Student: The target is a bacterial ATPase: MKQTTWSDEGYTLHHYRDKDQDEVDIVVEDEHGALVGIEVKASATVHANDFKGMRKLLDTCGDDLKLGIVMYDGTKVVPFGDRLFAAPMSCLWV

The starting minibinder is: SAEERNRRLLEQVKMIMAILKAYFPEEGRENQRILREARERGASEEEIERIRRRLKRKMKRRAKKKLIAIVKEWLKNGLSPEEAFAKNLQ

Co-folded model of the target and the binder:
């Protein structure tokens, strides 16, 4: 269920949070309804549980969710299921 | 197949991250300078950690904004490093 929505140059931005407080910080939606989820975690490690919000978004939106990225303080891009990836942020601190 | 799609997406995410990384090298150097100067002033380890946390929060916020811009371009046309770099430097 979408909680908050913005317009941004032909894109719609959402903050997604469900009743269990699982959330995706930003969901980018284009004019065709394609979605990309973006979340930022404060951890150097990532587990399947860190993708609960993304998985709920994927379950709700199906094929409309084209990509989900959880940024974390690690060093590698790691797949965590269909269309879901953990992506490194520690390289930005250099 | 779904496996083949995910393999292609993995490469796209690696490209997205490479583009994002290109935006921050000077800011990283500036952050290290700030921390070094605080140590030279005699800042406590507690103060150093407060500064580090503040700098990290700023970098996370900026990284998220840049990632949103890159993802918009990815949704529109896919990415090449040259095209995304040129558009996102303006």
């Amino acid at each position: 269920m979408k909680q908050t929505t913005w317009s941004d140059e032909g894109y719609t931005l959402h903050h997604y949070r469900d009743k269990d407080q699982d959330e995706v910080d930003i969901v980018v939606e284009d004019e065709h309804g394609a979605l990309v989820g973006i979340e930022v975690k404060a951890s150097a490690t990532v587990h399947a549980n860190d993708f609960k919000g993304m998985r709920k978004l994927l379950d709700t939106c199906g094929d409309d969710l084209k990509l989900g990225i959880v940024m974390y303080d690690g060093t590698k891009v790691v797949p965590f299921g269909d269309r879901l990836f953990a992506a490194p942020m520690s390289c930005l601190w250099v | 197949s779904a496996e083949e799609r995910n393999r292609r997406l993995l490469e796209q995410v690696k490209m997205i991250m490479a583009i994002l990384k290109a935006y921050f090298p000077e800011e990283g150097r500036e952050n290290q300078r700030i921390l070094r100067e605080a140590r030279e002033r005699g800042a406590s380890e507690e103060e150093i950690e407060r500064i580090r946390r503040r700098l990290k929060r700023k970098m996370k916020r900026r990284a998220k904004k840049k990632l949103i811009a890159i993802v918009k371009e990815w949704l529109k046309n896919g990415l090449s490093p040259e095209e995304a770099f040129a558009k996102n430097l303006q």

Tutor: All structures and effects here come from prediction, so real binding may differ.

Student: What happens with binder substitutions Lys21 to Glu, Val71 to Ile and Lys72 to Arg?

Tutor: Lys21 touches target Cys91, Val71 sits against target Val28, Val36 and Ile38, and Lys72 pairs with target Asp8 and bonds to Tyr11. The modelled interface deteriorates sharply. The mutant has no reliable placement, so the cause is unclear, and the starting design remains the template.

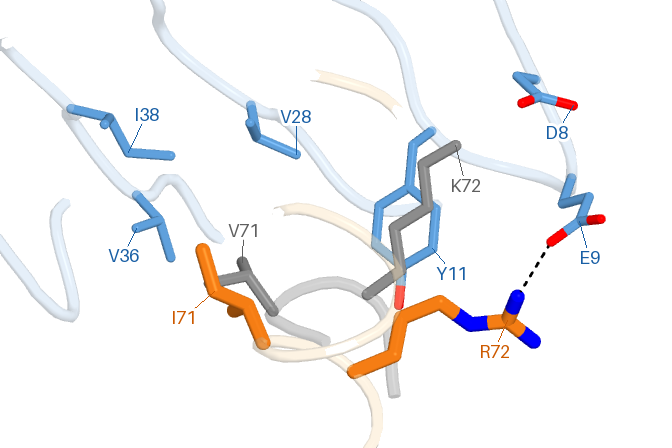
Val71 to Ile and Lys72 to Arg near target Asp8, Tyr11, Val28 and Val36, with old side chains gray, new ones orange and target residues blue. The close-ups each come from a single predicted structure, whose polar contacts are dashed; the text follows the consensus of the predictions, so the two can differ.

Student: And Val13 to Met with Leu75 to Asn?

Tutor: Val13 meets target Leu67, Val77 and Phe85, while Leu75 rests on target Val36. Computed binding goes far down, again without a dependable pose. Crowding at 13 or lost hydrophobic contact at 75 could be responsible.

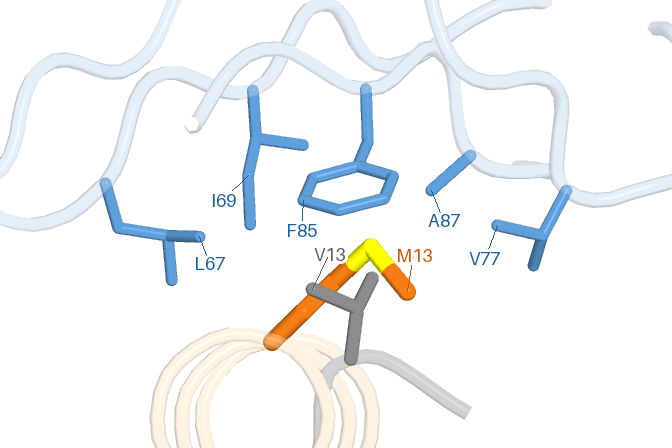
Val13 to Met beside target Leu67, Val77 and Phe85.

Student: What about Lys14 to Glu, Pro25 to Ala and Gly28 to Lys?

Tutor: Lys14 touches target Val77, Pro25 has no lasting contact, and Gly28 only grazes target Leu92, Trp93 and Val94. This mutant is superior by the score and becomes the template. Lys28 lies against those residues and hydrogen-bonds to the target backbone at Cys91 and Val94, while binder Asn31 gains a backbone bond to Trp93. Gripping the target's tail probably helps, though removing proline may also steady the helix.

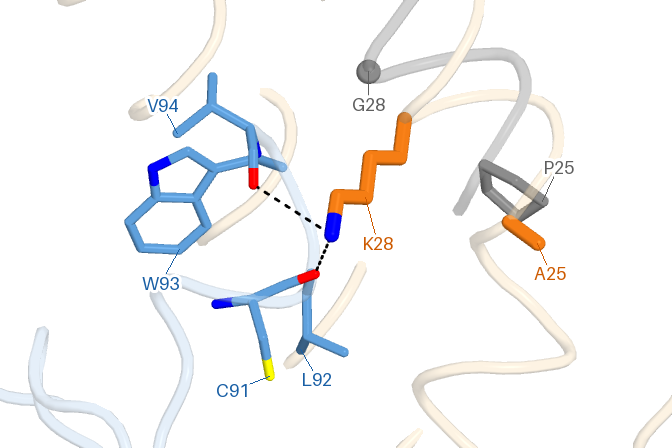
Gly28 to Lys and Pro25 to Ala near target Cys91, Leu92, Trp93 and Val94.

Student: How do Asn6 to Arg, Leu9 to Thr and Met17 to Gln fare?

Tutor: Asn6 bonds to the target backbone at Gly81 and Arg83, Leu9 touches target Arg83 and Phe85, and Met17 covers target Met71, Ala87, Pro88 and Leu92. Predicted binding goes down. Arg6 loses the bonds, Thr9 keeps only Phe85, and Gln17 only Pro88. The polar replacements seem to cover this greasy surface poorly.

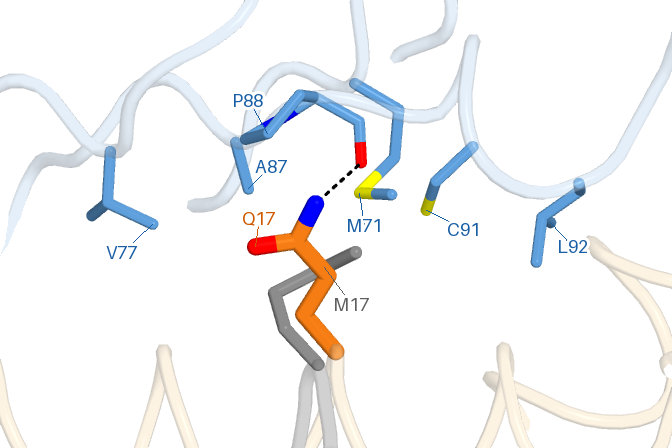
Met17 to Gln near target Met71, Ala87, Pro88 and Leu92.

Student: Suppose we change Glu14 to Ile and Asn31 to Trp?

Tutor: Glu14 touches target Val77, and Asn31 bonds to target Trp93's backbone. The modelled interface is about as good, so the template stays. Ile14 keeps Val77, and Trp31 leans on Trp93, perhaps compensating for the lost hydrogen bond.

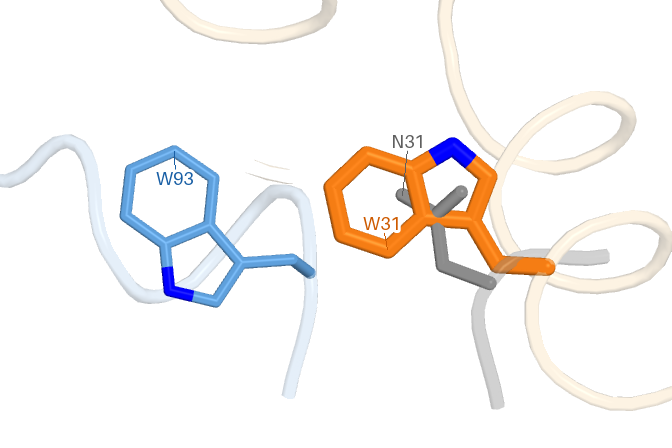
Asn31 to Trp beside target Trp93.

Student: And Lys72 to Tyr with Trp74 to Ile?

Tutor: Lys72 forms salt bridges with target Asp8 and Glu9 in this template, and Trp74 covers target Val36, Lys66 and Leu67. By the score, the mutant is inferior. Tyr72 reaches target Gly10, Tyr11 and Asp30 but cannot pair with the acids, and Ile74 loses steady contact. Either loss could matter.

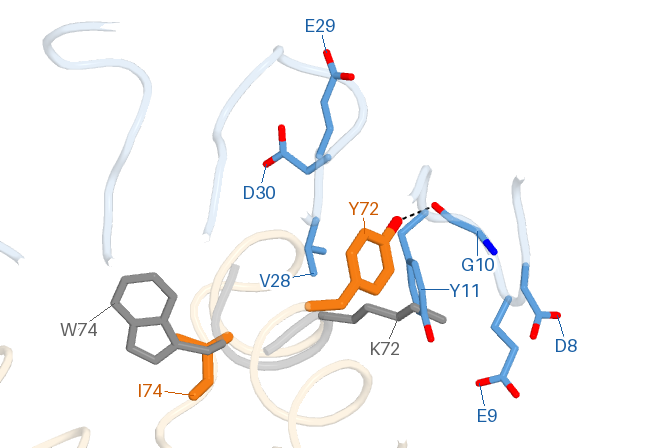
Lys72 to Tyr and Trp74 to Ile, with target Asp8, Glu9, Tyr11 and Asp30.

Student: What of Phe24 to Trp, Gln32 to Arg and Lys56 to Arg?

Tutor: Phe24 and Gln32 brush target Leu92 and Val94 respectively, while Lys56 pairs with target Asp73 and touches Trp93. The modelled interface deteriorates. Trp24 and Arg32 make firmer contact, but Arg56 gives up the salt bridge, which may outweigh those gains. Keeping a charge does not guarantee keeping its partner.

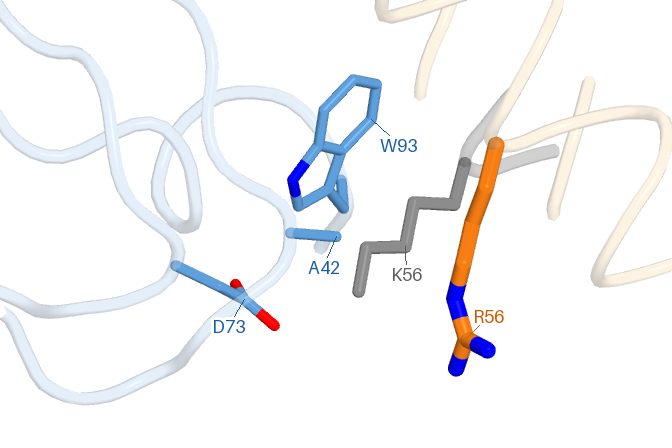
Lys56 to Arg near target Ala42, Asp73 and Trp93.

Student: How about Ile16 to Tyr, Lys28 to Ala and Leu75 to His?

Tutor: Ile16 skims target Leu67, Lys28 holds the target's tail, and Leu75 touches target Val36. Computed binding goes down steeply. Tyr16 reaches target Ile69 and His75 keeps Val36, but Ala28 retains only Trp93, without backbone bonds. A loosened tail is a plausible cause, as is the more polar residue at 75.

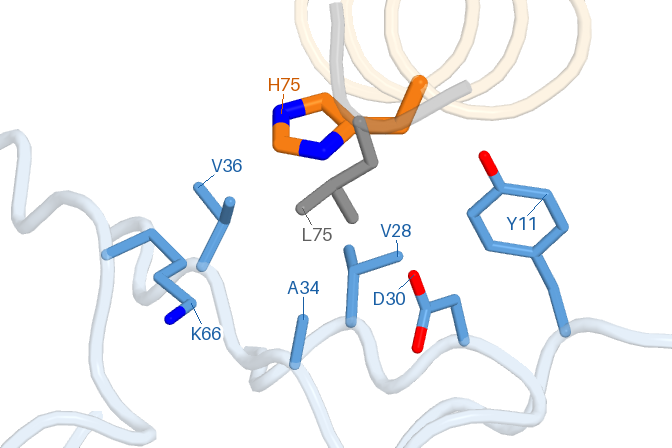
Leu75 to His near target Tyr11, Val28, Asp30 and Val36.

Student: And Leu9 to Trp with Leu75 to Asp?

Tutor: Leu9 lies on target Arg83 and Phe85, and Leu75 on target Val36. The result is far inferior by the score. Trp9 keeps Phe85 but turns toward target Lys66 and Leu67. Asp75 bonds to target Tyr11, yet leaves Val36 and approaches target Asp30, where like charges probably repel.

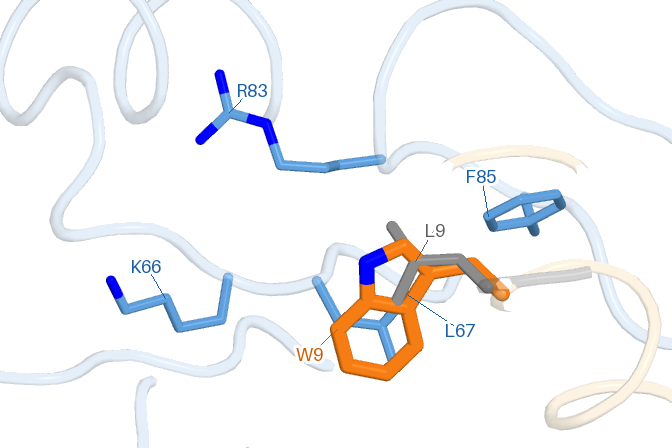
Leu9 to Trp among target Lys66, Leu67, Arg83 and Phe85.

Student: What follows from Leu20 to Ile and Ile68 to Leu?

Tutor: Leu20 touches target Leu92, and Ile68 touches target Ile26. Predicted binding hardly moves, and the template is kept. Ile20 retains Leu92, while Leu68 shifts to target Leu13, Val28 and Ile38. Similar hydrophobic side chains appear to serve equally well here.

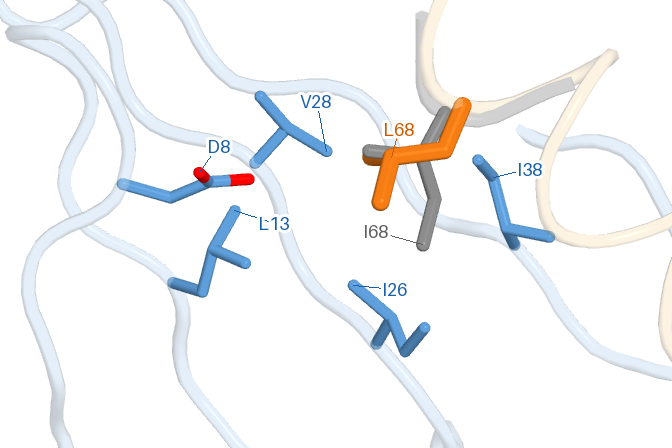
Ile68 to Leu near target Leu13, Ile26, Val28 and Ile38.

Student: What about Val71 to Thr, Trp74 to Phe and Leu75 to Phe?

Tutor: All three old residues touch target Val36, with Val71 also on Val28 and Trp74 on Lys66 and Leu67. The mutant is level with the template by the score and is not adopted. Thr71 keeps its partners and Phe74 loses contact, but Phe75 spreads across target Tyr11, Val28, Asp30, Ala34, Leu35 and Val36. That broader cover may offset the loss at 74.

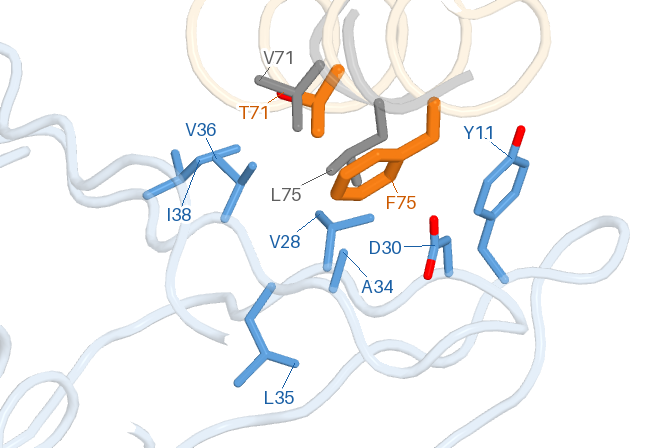
Leu75 to Phe and Val71 to Thr, with target Tyr11, Val28, Asp30, Ala34 and Val36.

Student: And Glu14 to Lys, Lys21 to Ile and Lys76 to Arg?

Tutor: Glu14 touches target Val77, Lys21 meets target Cys91 and Leu92, and Lys76 just reaches target Tyr11. The modelled interface holds steady, leaving the template in place. Lys14 and Ile21 keep the same partners, and Arg76 bonds to Tyr11. Charge seems unimportant at 14, so that substitution probably did not drive the earlier gain.

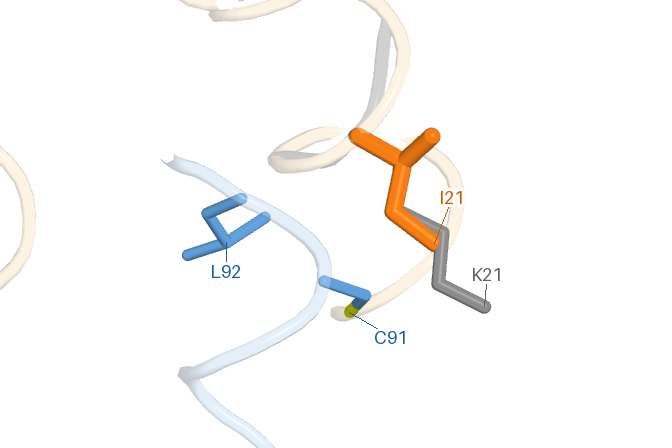
Lys21 to Ile beside target Cys91 and Leu92.

Student: How do Lys60 to Arg and Glu73 to Leu compare?

Tutor: Lys60 lies against target Val40 and Met89, and binder Glu73 has no stable contact. Computed binding goes up, making this mutant the template. Arg60 keeps the same partners and Leu73 still has none, while binder Met17 loses target Met71 and Ala87. The contacts do not explain the gain.

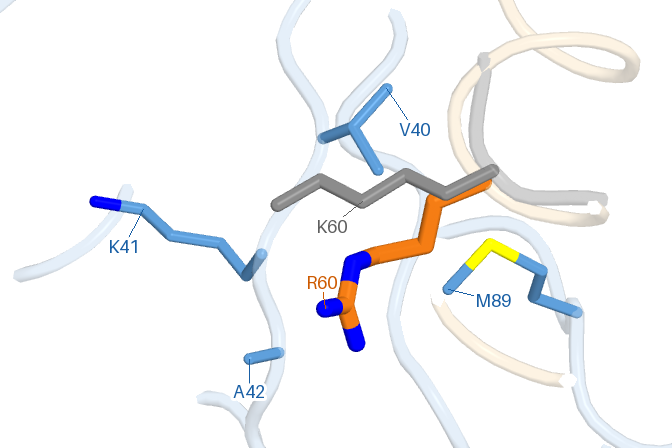
Lys60 to Arg near target Val40, Lys41, Ala42 and Met89.

Student: What happens with Leu55 to Tyr and Leu67 to Thr?

Tutor: Leu55 touches target Trp93, and binder Leu67 sits on target Ile38, Ile69 and Met71. The mutant comes out about even by the score and is not carried forward. Tyr55 keeps Trp93, while Thr67 holds only Met71. Gains elsewhere, including binder Lys28 bonding to target Val94, may compensate.

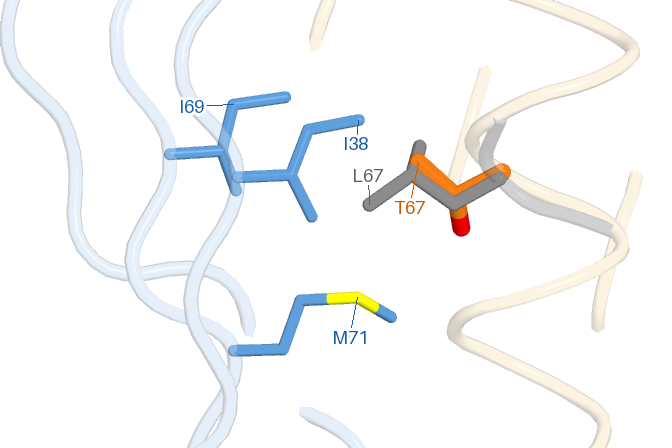
Leu67 to Thr near target Ile38, Ile69 and Met71.

Student: And Lys72 to Leu with Leu75 to Ile?

Tutor: Lys72 pairs with target Asp8 and bonds to Tyr11, and Leu75 touches target Val36. The modelled interface deteriorates greatly. Leu72 contacts target Tyr11 and Val28 but loses both polar links, while Ile75 keeps Val36 and adds Asp30. The missing salt bridge is a likely contributor, and isoleucine's branching may also suit the helix poorly.

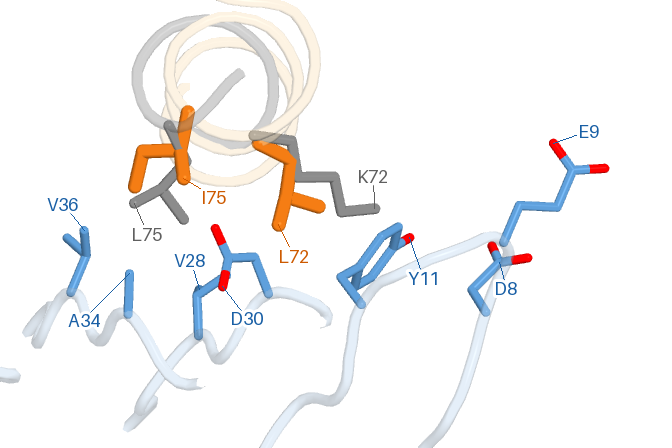
Lys72 to Leu and Leu75 to Ile near target Asp8, Tyr11, Val28 and Val36.

Student: What about Leu35 to Glu, Arg60 to Lys and Val71 to Leu?

Tutor: Leu35 grazes target Val94, Arg60 touches target Val40 and Met89, and Val71 meets target Val28, Val36 and Ile38. Predicted binding goes down. Glu35 loses contact, Lys60 leaves Val40 for target Asp73 and Trp93, and Leu71 trades Val28 for target Ile69. Extra bulk at 71 or undoing Arg60 may be to blame, but neither is isolated.

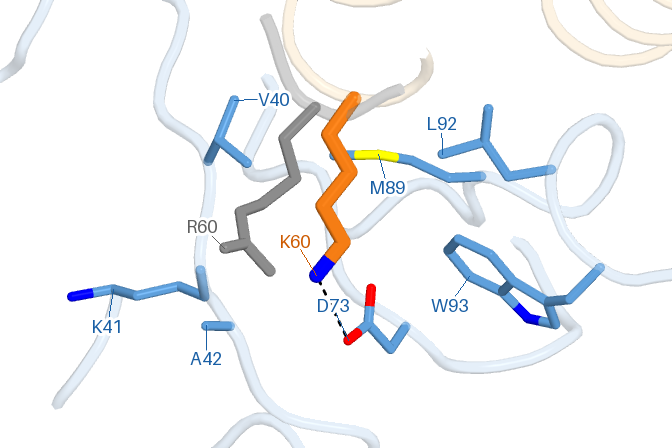
Arg60 to Lys near target Val40, Asp73, Met89 and Trp93.

Student: Which design is best overall?

Tutor: It carries Lys14 to Glu, Pro25 to Ala, Gly28 to Lys, Lys60 to Arg and Glu73 to Leu. It is superior to the start by the score, with a confidently predicted interface: SAEERNRRLLEQVEMIMAILKAYFAEEKRENQRILREARERGASEEEIERIRRRLKRKMRRRAKKKLIAIVKLWLKNGLSPEEAFAKNLQ

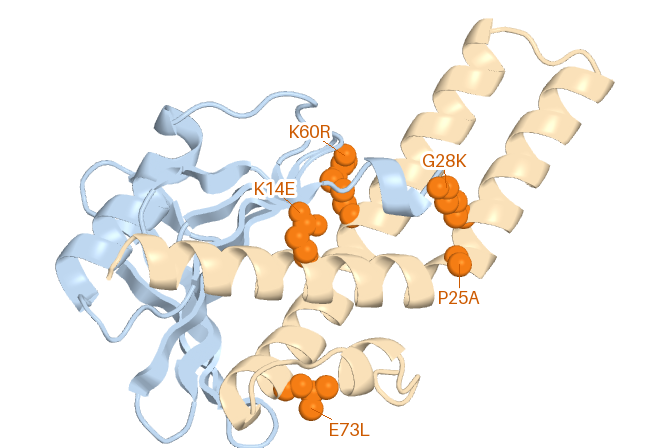
The final complex, with the target pale blue, the binder pale orange and side chains that differ from the start as orange spheres.

Student: So what does this target want from a binder?

Tutor: The predictions favor two helices covering its hydrophobic surface, though grouped substitutions leave individual credit uncertain. On the first, binder Leu9, Leu10, Val13 and Met17 cover the region of target Val77, Phe85 and Pro88. The second needs a small residue like Val or Thr at 71 and Leu or Phe at 75, facing target Val36.

Around these, the predictions favor binder Asn6 and Lys28 bonding to target backbone, Lys56 pairing with target Asp73, Lys72 with target Asp8, and possibly Arg60 against target Val40 and Met89. Binder positions 14, 20 and 68 look tolerant. Avoid polar or acidic residues at 75, enlarging 71, shortening Lys28, or replacing Lys72.